# Designing a nanobody against Penicillium Defective in cullin neddylation protein

Target, Defective in cullin neddylation protein from Penicillium: MQAHAKLLRERIPQDPSLFRRVYRYAFPLSRMQGQRNLQFEIAAEQWRLFFTTDHGGVAWNTATTPWLDWWIEFLEERGKKPVNKDLWEQVEVFMRKSLEDEEMGWWSPDGAWPGALDDFVAWVQAKRGKESEMEVE

Starting nanobody, numbered sequentially along the chain: QVKLQESGGGLVQPGGSLRLSCASSVPASSFIFMGWYRQAPGKQRELVAGIFFYGLTNYADSVKGRFTISRDDAKNTVFLQMNSLTTEDTAVYYCNALEATPDSLDSYWGQGTQVTVSS

This is the structural model for those sequences.
């Protein structure tokens, strides 16, 4: 491993502005020629790299909530739809807020989130409700 | 100043192979992305293959399985191994590198190397 490449992998997770710039530029670089949107499979592969620490990303899965795994599972259940630019960019914003407050006190239905993320919040709340019922029983 | 120099182009018969090289005047690990683009006469330049700083590669559908991008940071060089070439691969191939700073994304290009696939 080259020393300079290792430093980039260390710098990106420590600098949110640098992370965001690299993350946002990955969208046009990963699109198929002539497509406005990113295919689901490509987006999922990129999210697994950006939202884990193995390759210089930021971990989104936490000890209490497997956010990345749940996001991918949710999108698979939703039909693996193509990912537009706004959703791509807002997933990183959502990731940061979810890590600050995993109970999602920062979210409201009046917010300006893409519909897929509003639906994901409802999906997470339902998933947590089911897990609580299982633990009691 | 960042300079990118392509080499390895030339004339090859269908089914043949070529290996393109792109040498950087600065450490190749300085770039968040390096890629190969190509432009055939009368067509728009298109991304052929790219490699991100974390090692993920992507490829145009037309070259997937036939072309391989790799990089050697010790030599400050990115490579494009091109196998099973067809006449549709004839183009000028350009090396591209992207540098991210807190304020901008700076793009650098080589002058290009001609690849001609002809019987």
């Amino acid at each position: 491993m080259q020393a300079h490449a290792k430093l980039l992998r260390e710098r990106i997770p420590q600098d949110p502005s640098l992370f965001r710039r690299v993350y946002r530029y990955a969208f046009p670089l990963s699109r198929m020629q002539g497509q406005r949107n990113l295919q689901f499979e490509i987006a999922a592969e990129q999210w697994r790299l950006f939202f884990t620490t193995d390759h210089g990303g930021v971990a989104w899965n936490t000890a209490t909530t497997p956010w990345l795994d749940w996001w991918i599972e949710f999108l698979e259940e939703r039909g693996k739809k193509p990912v537009n630019k706004d959703l791509w960019e807002q997933v990183e914003v959502f990731m940061r807020k979810s890590l600050e407050d995993e109970e999602m006190g920062w979210w409201s239905p009046d917010g300006a989130w893409p519909g897929a993320l509003d639906d994901f919040v409802a999906w997470v709340q339902a998933k947590r409700g089911k897990e609580s019922e299982m633990e009691v029983e | 100043q960042v300079k990118l120099q392509e080499s390895g182009g030339g004339l090859v018969q269908p089914g043949g192979s070529l290996r393109l090289s792109c040498a950087s005047s600065v450490p190749a690990s300085s770039f968040i992305f390096m890629g190969w683009y190509r432009q055939a006469p009368g067509k728009q330049r298109e991304l052929v293959a790219g490699i991100f700083f974390y090692g993920l590669t992507n490829y145009a559908d037309s070259v997937k399985g036939r072309f391989t991008i790799s990089r050697d940071d010790a030599k400050n060089t990115v490579f494009l191994q091109m196998n099973s070439l067809t006449t549709e691969d004839t183009a000028v191939y350009y090396c591209n590198a992207l540098e991210a700073t807190p304020d901008s994304l700076d793009s650098y290009w080589g002058q290009g190397t001609q690849v001609t696939v002809s019987s």

All structures and binding outcomes here were computed by a predictive model, and none was measured experimentally.

## CDR2 and neighbouring CDR1

The first mutant changed binder Phe52 to Tyr, and predicted binding was greatly reduced relative to the parent (the best design at each stage, here the starting nanobody). Phe52 had rested against Ala26 and Leu29 in a target helix. An added hydroxyl may fit poorly on this nonpolar patch, but the mutant could not be placed reliably, so its contacts offered no explanation.

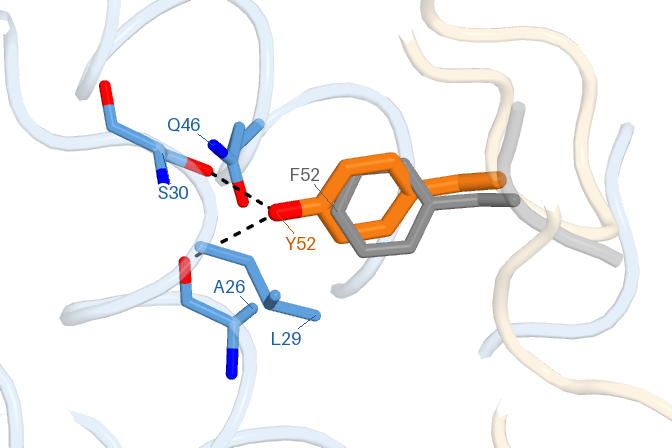
Binder Phe52 to Tyr near target Ala26, Leu29, Ser30 and Gln46, with the old side chain gray, the new one orange and target residues blue. In every panel, a dashed line is a polar contact in that particular model; the discussion ignores those that don't recur across predictions.

Changing binder Ile32 to Arg, Phe52 to Leu and Tyr54 to Ile together was predicted to weaken binding sharply. In the parent, Ile32 touched target Val22, while Tyr54 hydrogen-bonded to target Gln46 and lay against Leu49, Phe50 and His55. The edits put a charge beside a nonpolar residue and removed two rings, one bearing a hydrogen-bonding group. No dependable pose emerged, and no single edit could be blamed.

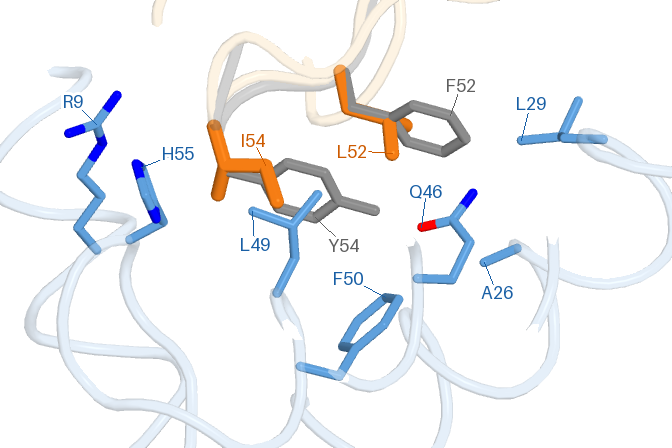
Binder Tyr54 to Ile and Phe52 to Leu, laid onto the parent's pose near target Ala26, Leu29, Gln46, Leu49, Phe50 and His55.

With binder Phe53 changed to Ser, computed binding went down steeply. The phenyl ring had nestled against target Leu8, Arg9 and Ile12. The mutant's position was uncertain, but a small polar serine would probably leave this largely hydrophobic surface uncovered.

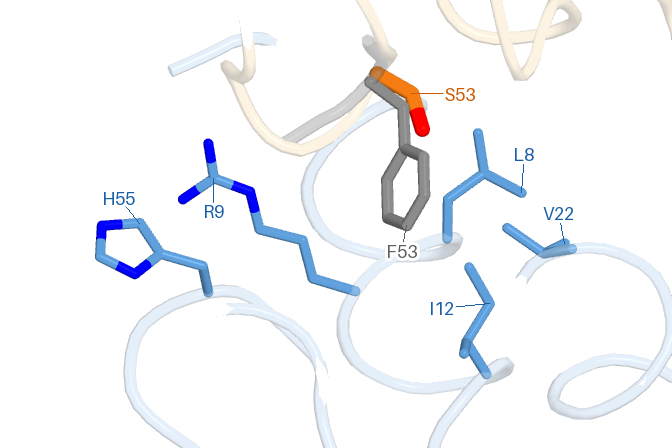
Binder Phe53 to Ser, laid onto the parent's pose near target Leu8, Arg9, Ile12 and Val22.

## CDR3 and the adjoining loops

The next mutant combined binder Asn58 to Leu, Ala100 to Val and Pro102 to Glu, and predicted binding improved. In CDR2, position 58 exchanged a hydrogen bond to the target Leu29 backbone for contact with target Ser30. In CDR3, Val100 reached target Leu18, which alanine had only grazed. Glu102 kept proline's backbone hydrogen bond to target Arg21, although binder Leu105 lost contact with that arginine. Fuller nonpolar contact may have helped, but the edits were not tested separately. This mutant became the parent.

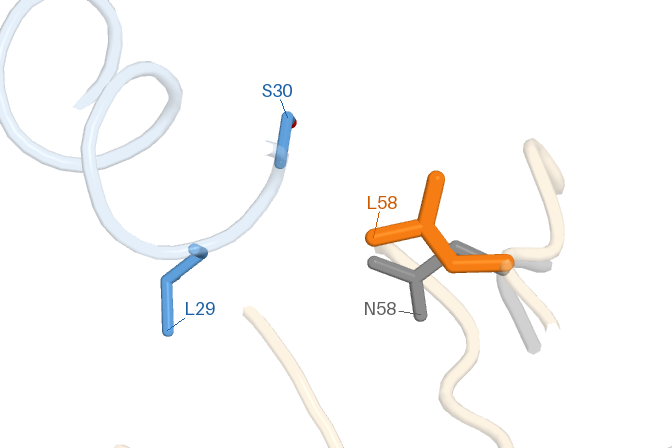
Binder Asn58 to Leu beside target Leu29 and Ser30.

Binder Ile32 to His greatly reduced predicted binding. In the current parent, this CDR1 isoleucine lay against target Leu8 and Val22. A polar imidazole probably suits those aliphatic neighbours poorly, although the model gave no trustworthy arrangement to confirm it.

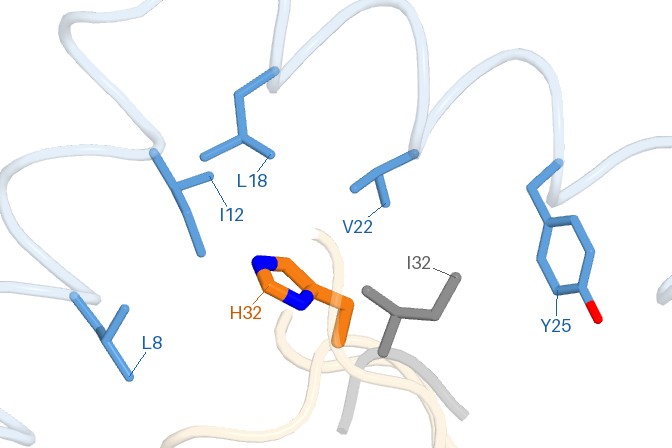
Binder Ile32 to His among target Leu8, Ile12, Leu18, Val22 and Tyr25.

Computed binding also fell far below the parent's when binder Phe53 was changed to Pro, Tyr54 to Lys and Leu58 to Ala. These edits removed the ring facing target Leu8, Arg9, Ile12 and Val22, removed the ring beside target Leu49, Phe50 and His55, and shortened the side chain at target Ser30. Proline may also have distorted CDR2. The mutant could not be positioned with confidence, and the individual effects remained unknown.

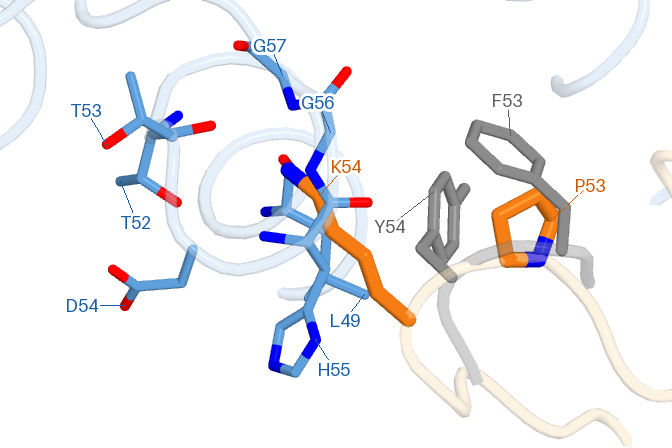
Binder Tyr54 to Lys and Phe53 to Pro, laid onto the parent's pose near target Leu49, Asp54 and His55.

Binder Ser104 to Gly was predicted to strengthen binding greatly. The CDR3 serine had made no lasting contact, and glycine only brushed target Tyr25. The main changes lay elsewhere: binder Ser29 gained a backbone-to-backbone hydrogen bond with target Leu8, binder Ile32 traded target Leu8 for Leu29, and binder Val100 reached target Arg21. Glycine allows backbone angles that other residues disfavor, so it may have let the loops settle more closely. The edit was carried into the parent.

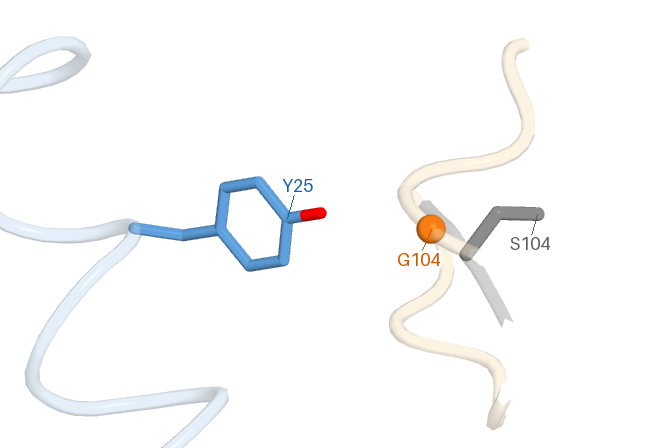
Binder Ser104 to Gly beside target Tyr25.

## The surfaces around target Arg9 and Leu29

Pairing binder Ser29 to Lys with Leu98 to Phe sent computed binding sharply down. Lys29 touched target Leu7 but lost the backbone hydrogen bond to Leu8. Its positive charge lay near target Arg9, as did that of binder Arg71, and binder Tyr54 lost contact with target His55. Phe98 still touched target Leu29, as leucine had. Charge repulsion was a plausible cause, though the lysine was not tested alone.

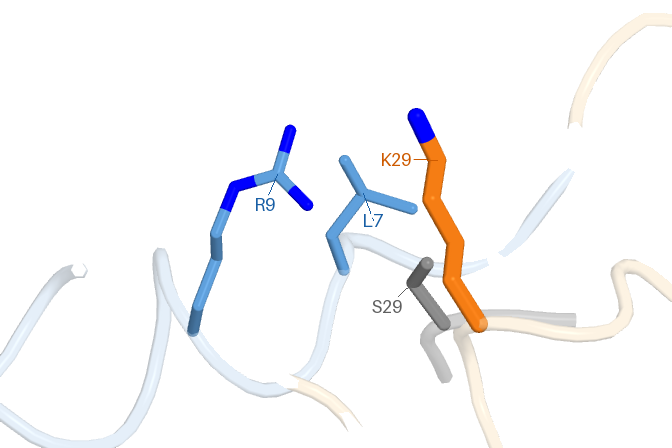
Binder Ser29 to Lys near target Leu7 and Arg9.

A mutant carrying binder Phe33 to Met, Phe52 to Met and Leu98 to Val left predicted binding essentially unchanged. Met33 met target Leu29 more fully than phenylalanine had, while the shorter Val98 lost that contact. Met52 kept target Ala26 but gave up Leu29 and Ser30. Elsewhere, binder Leu47, Phe53 and Leu58 gained contacts and Leu56 lost its contact with target Leu49. Gains and losses may have cancelled, and the parent was retained.

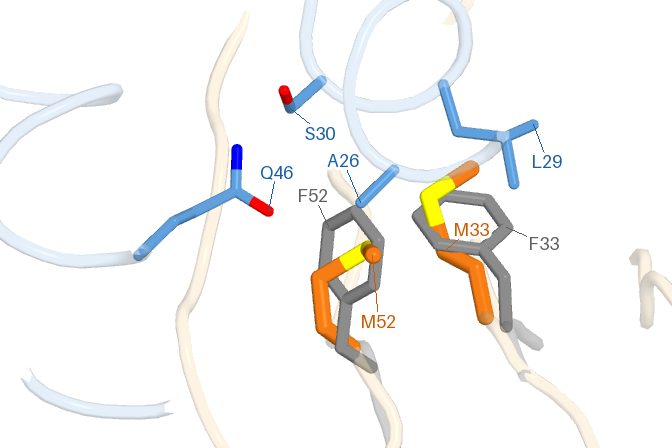
Binder Phe52 to Met and Phe33 to Met near target Ala26, Leu29, Ser30 and Gln46.

Changing binder Phe33 to Lys and Tyr54 to His improved predicted binding. Where Phe33 had only skimmed target Leu29, lysine donated a hydrogen bond to its backbone. His54 preserved tyrosine's hydrogen bond to target Gln46 and its contacts with Leu49, Phe50 and His55, and added a hydrogen bond from its own backbone to His55. Binder Pro27, Phe53 and Leu58 also gained contact with target Leu7, Phe50 and Ser30, respectively. Either edit could have driven the gain, and both entered the parent.

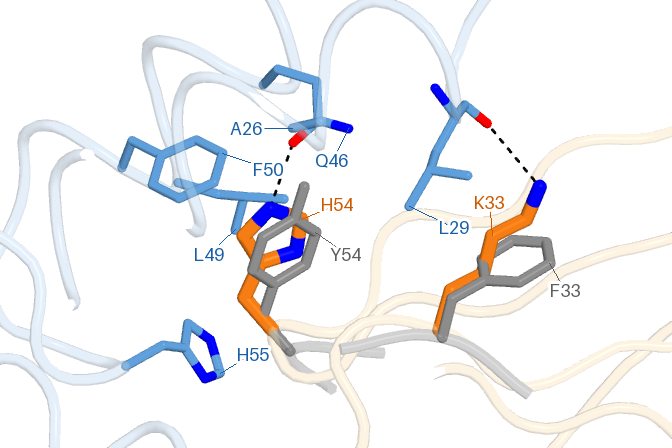
Binder Tyr54 to His and Phe33 to Lys near target Leu29, Gln46, Leu49, Phe50 and His55.

Binder Lys33 to Tyr together with Phe53 to Leu caused a large drop in computed binding, leaving no reliable pose. The edits removed the amine bonded to the target Leu29 backbone and the ring spanning target Leu8, Arg9, Ile12, Val22 and Phe50. As with serine at position 53, losing the ring may have mattered, but the tyrosine could also have contributed.

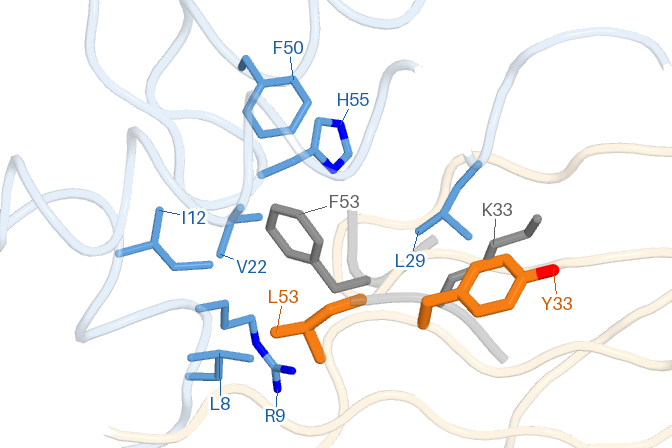
Binder Phe53 to Leu and Lys33 to Tyr near target Leu8, Arg9, Ile12, Val22, Leu29 and Phe50.

## Along the target helices

Predicted binding was about the same after binder Glu99 was changed to Tyr. Glutamate had touched and hydrogen-bonded to target His4. Tyrosine still touched it but bonded instead to target Arg11 and the Ala3 backbone, while binder Tyr108 picked up a bond to His4. Extra hydrogen bonds can bring little when they merely replace bonds to water, which may have applied here. Glu99 stayed.

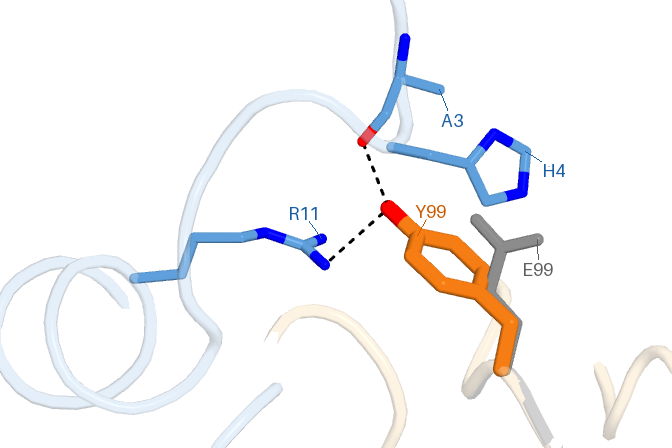
Binder Glu99 to Tyr near target Ala3, His4 and Arg11.

Binder Ile32 to Leu made no appreciable difference to computed binding. Leucine kept target Tyr25 and Leu29 and exchanged Val22 for Leu8, with some reshuffling of CDR3 contacts. Set beside the histidine result, this suggested that aliphatic character mattered more than exact branching. The parent kept Ile32.

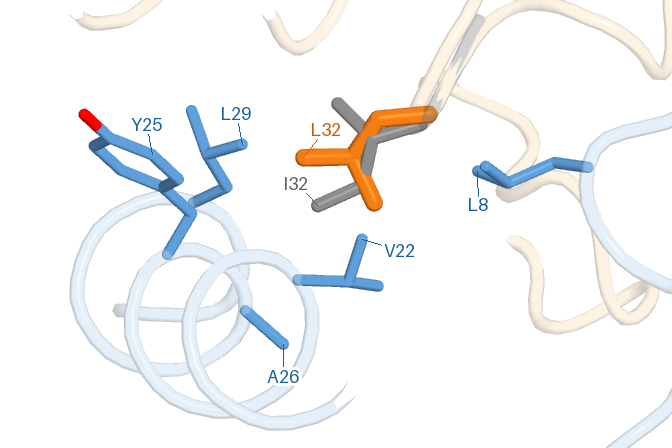
Binder Ile32 to Leu among target Leu8, Val22, Tyr25 and Leu29.

Binder Phe52 to Tyr, now made in the current parent, was again predicted to weaken binding greatly. Tyrosine kept contact with target Ala26 and Leu29 and formed hydrogen bonds to Ser30 and to the backbone of Leu29 and Ser30. However, binder His54 lost both its side-chain contact and its backbone hydrogen bond with target His55. Accommodating the hydroxyl may have shifted CDR2, costing more than the new bonds supplied.

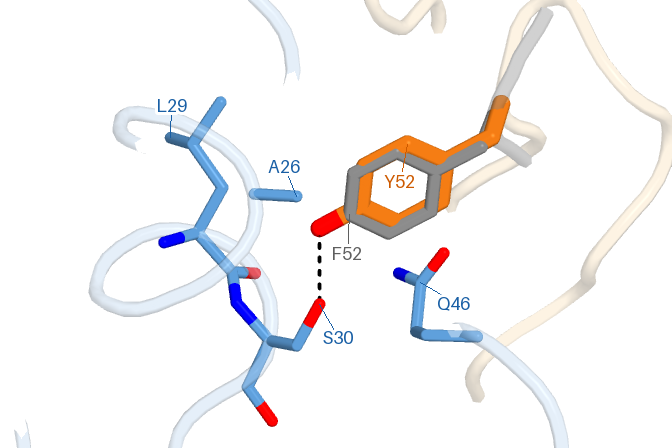
Binder Phe52 to Tyr near target Ala26, Leu29, Ser30 and Gln46.

Binder Leu56 to Met left predicted binding much as it was. Methionine kept leucine's contacts with target Glu45, Gln46 and Leu49 and extended to Ile42. This helix face seemed to accept either nonpolar side chain, and Leu56 was retained.

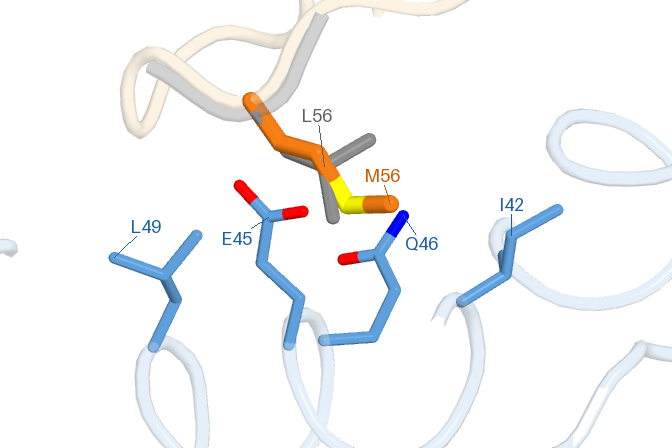
Binder Leu56 to Met against target Ile42, Glu45, Gln46 and Leu49.

## What the target asks of a binder

The best design carried Phe33 to Lys, Tyr54 to His, Asn58 to Leu, Ala100 to Val, Pro102 to Glu and Ser104 to Gly. It had a confidently modelled interface and far stronger predicted binding than the start.

Final nanobody: QVKLQESGGGLVQPGGSLRLSCASSVPASSFIKMGWYRQAPGKQRELVAGIFFHGLTLYADSVKGRFTISRDDAKNTVFLQMNSLTTEDTAVYYCNALEVTEDGLDSYWGQGTQVTVSS

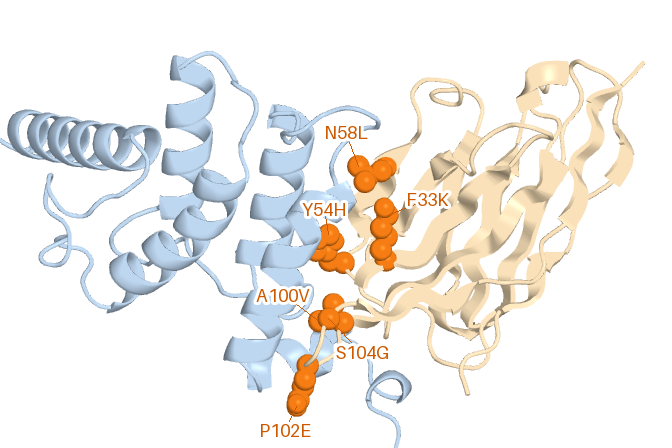
The final complex, with the target pale blue, the binder pale orange and side chains that differ from the start as orange spheres.

The predictions favored a hydrophobic centre: Phe at binder position 53 against target Leu8, Ile12, Val22 and Phe50; Ile or Leu at 32 against target Tyr25 and Leu29; and Phe at 52 against target Ala26 and Leu29, with Met tolerated in one combination. Leu or Met suited binder position 56.

Around that centre, they favored a hydrogen-bonding ring at binder position 54 for target Gln46 and His55, and Gly at 104, which probably acted through loop shape. Backbone hydrogen bonds tied binder Ser29 to target Leu8 and binder Thr101 to target Arg21. Binder Lys33, His54, Leu58, Val100 and Glu102 were supported only in combinations.

The predictions disfavored Tyr at binder position 52, His at 32, every tested mutant lacking Phe53 and, less certainly, positive charge near target Arg9. Added contacts did not by themselves improve predicted binding, and the results favored edits that preserved the hold of CDR2 on the target.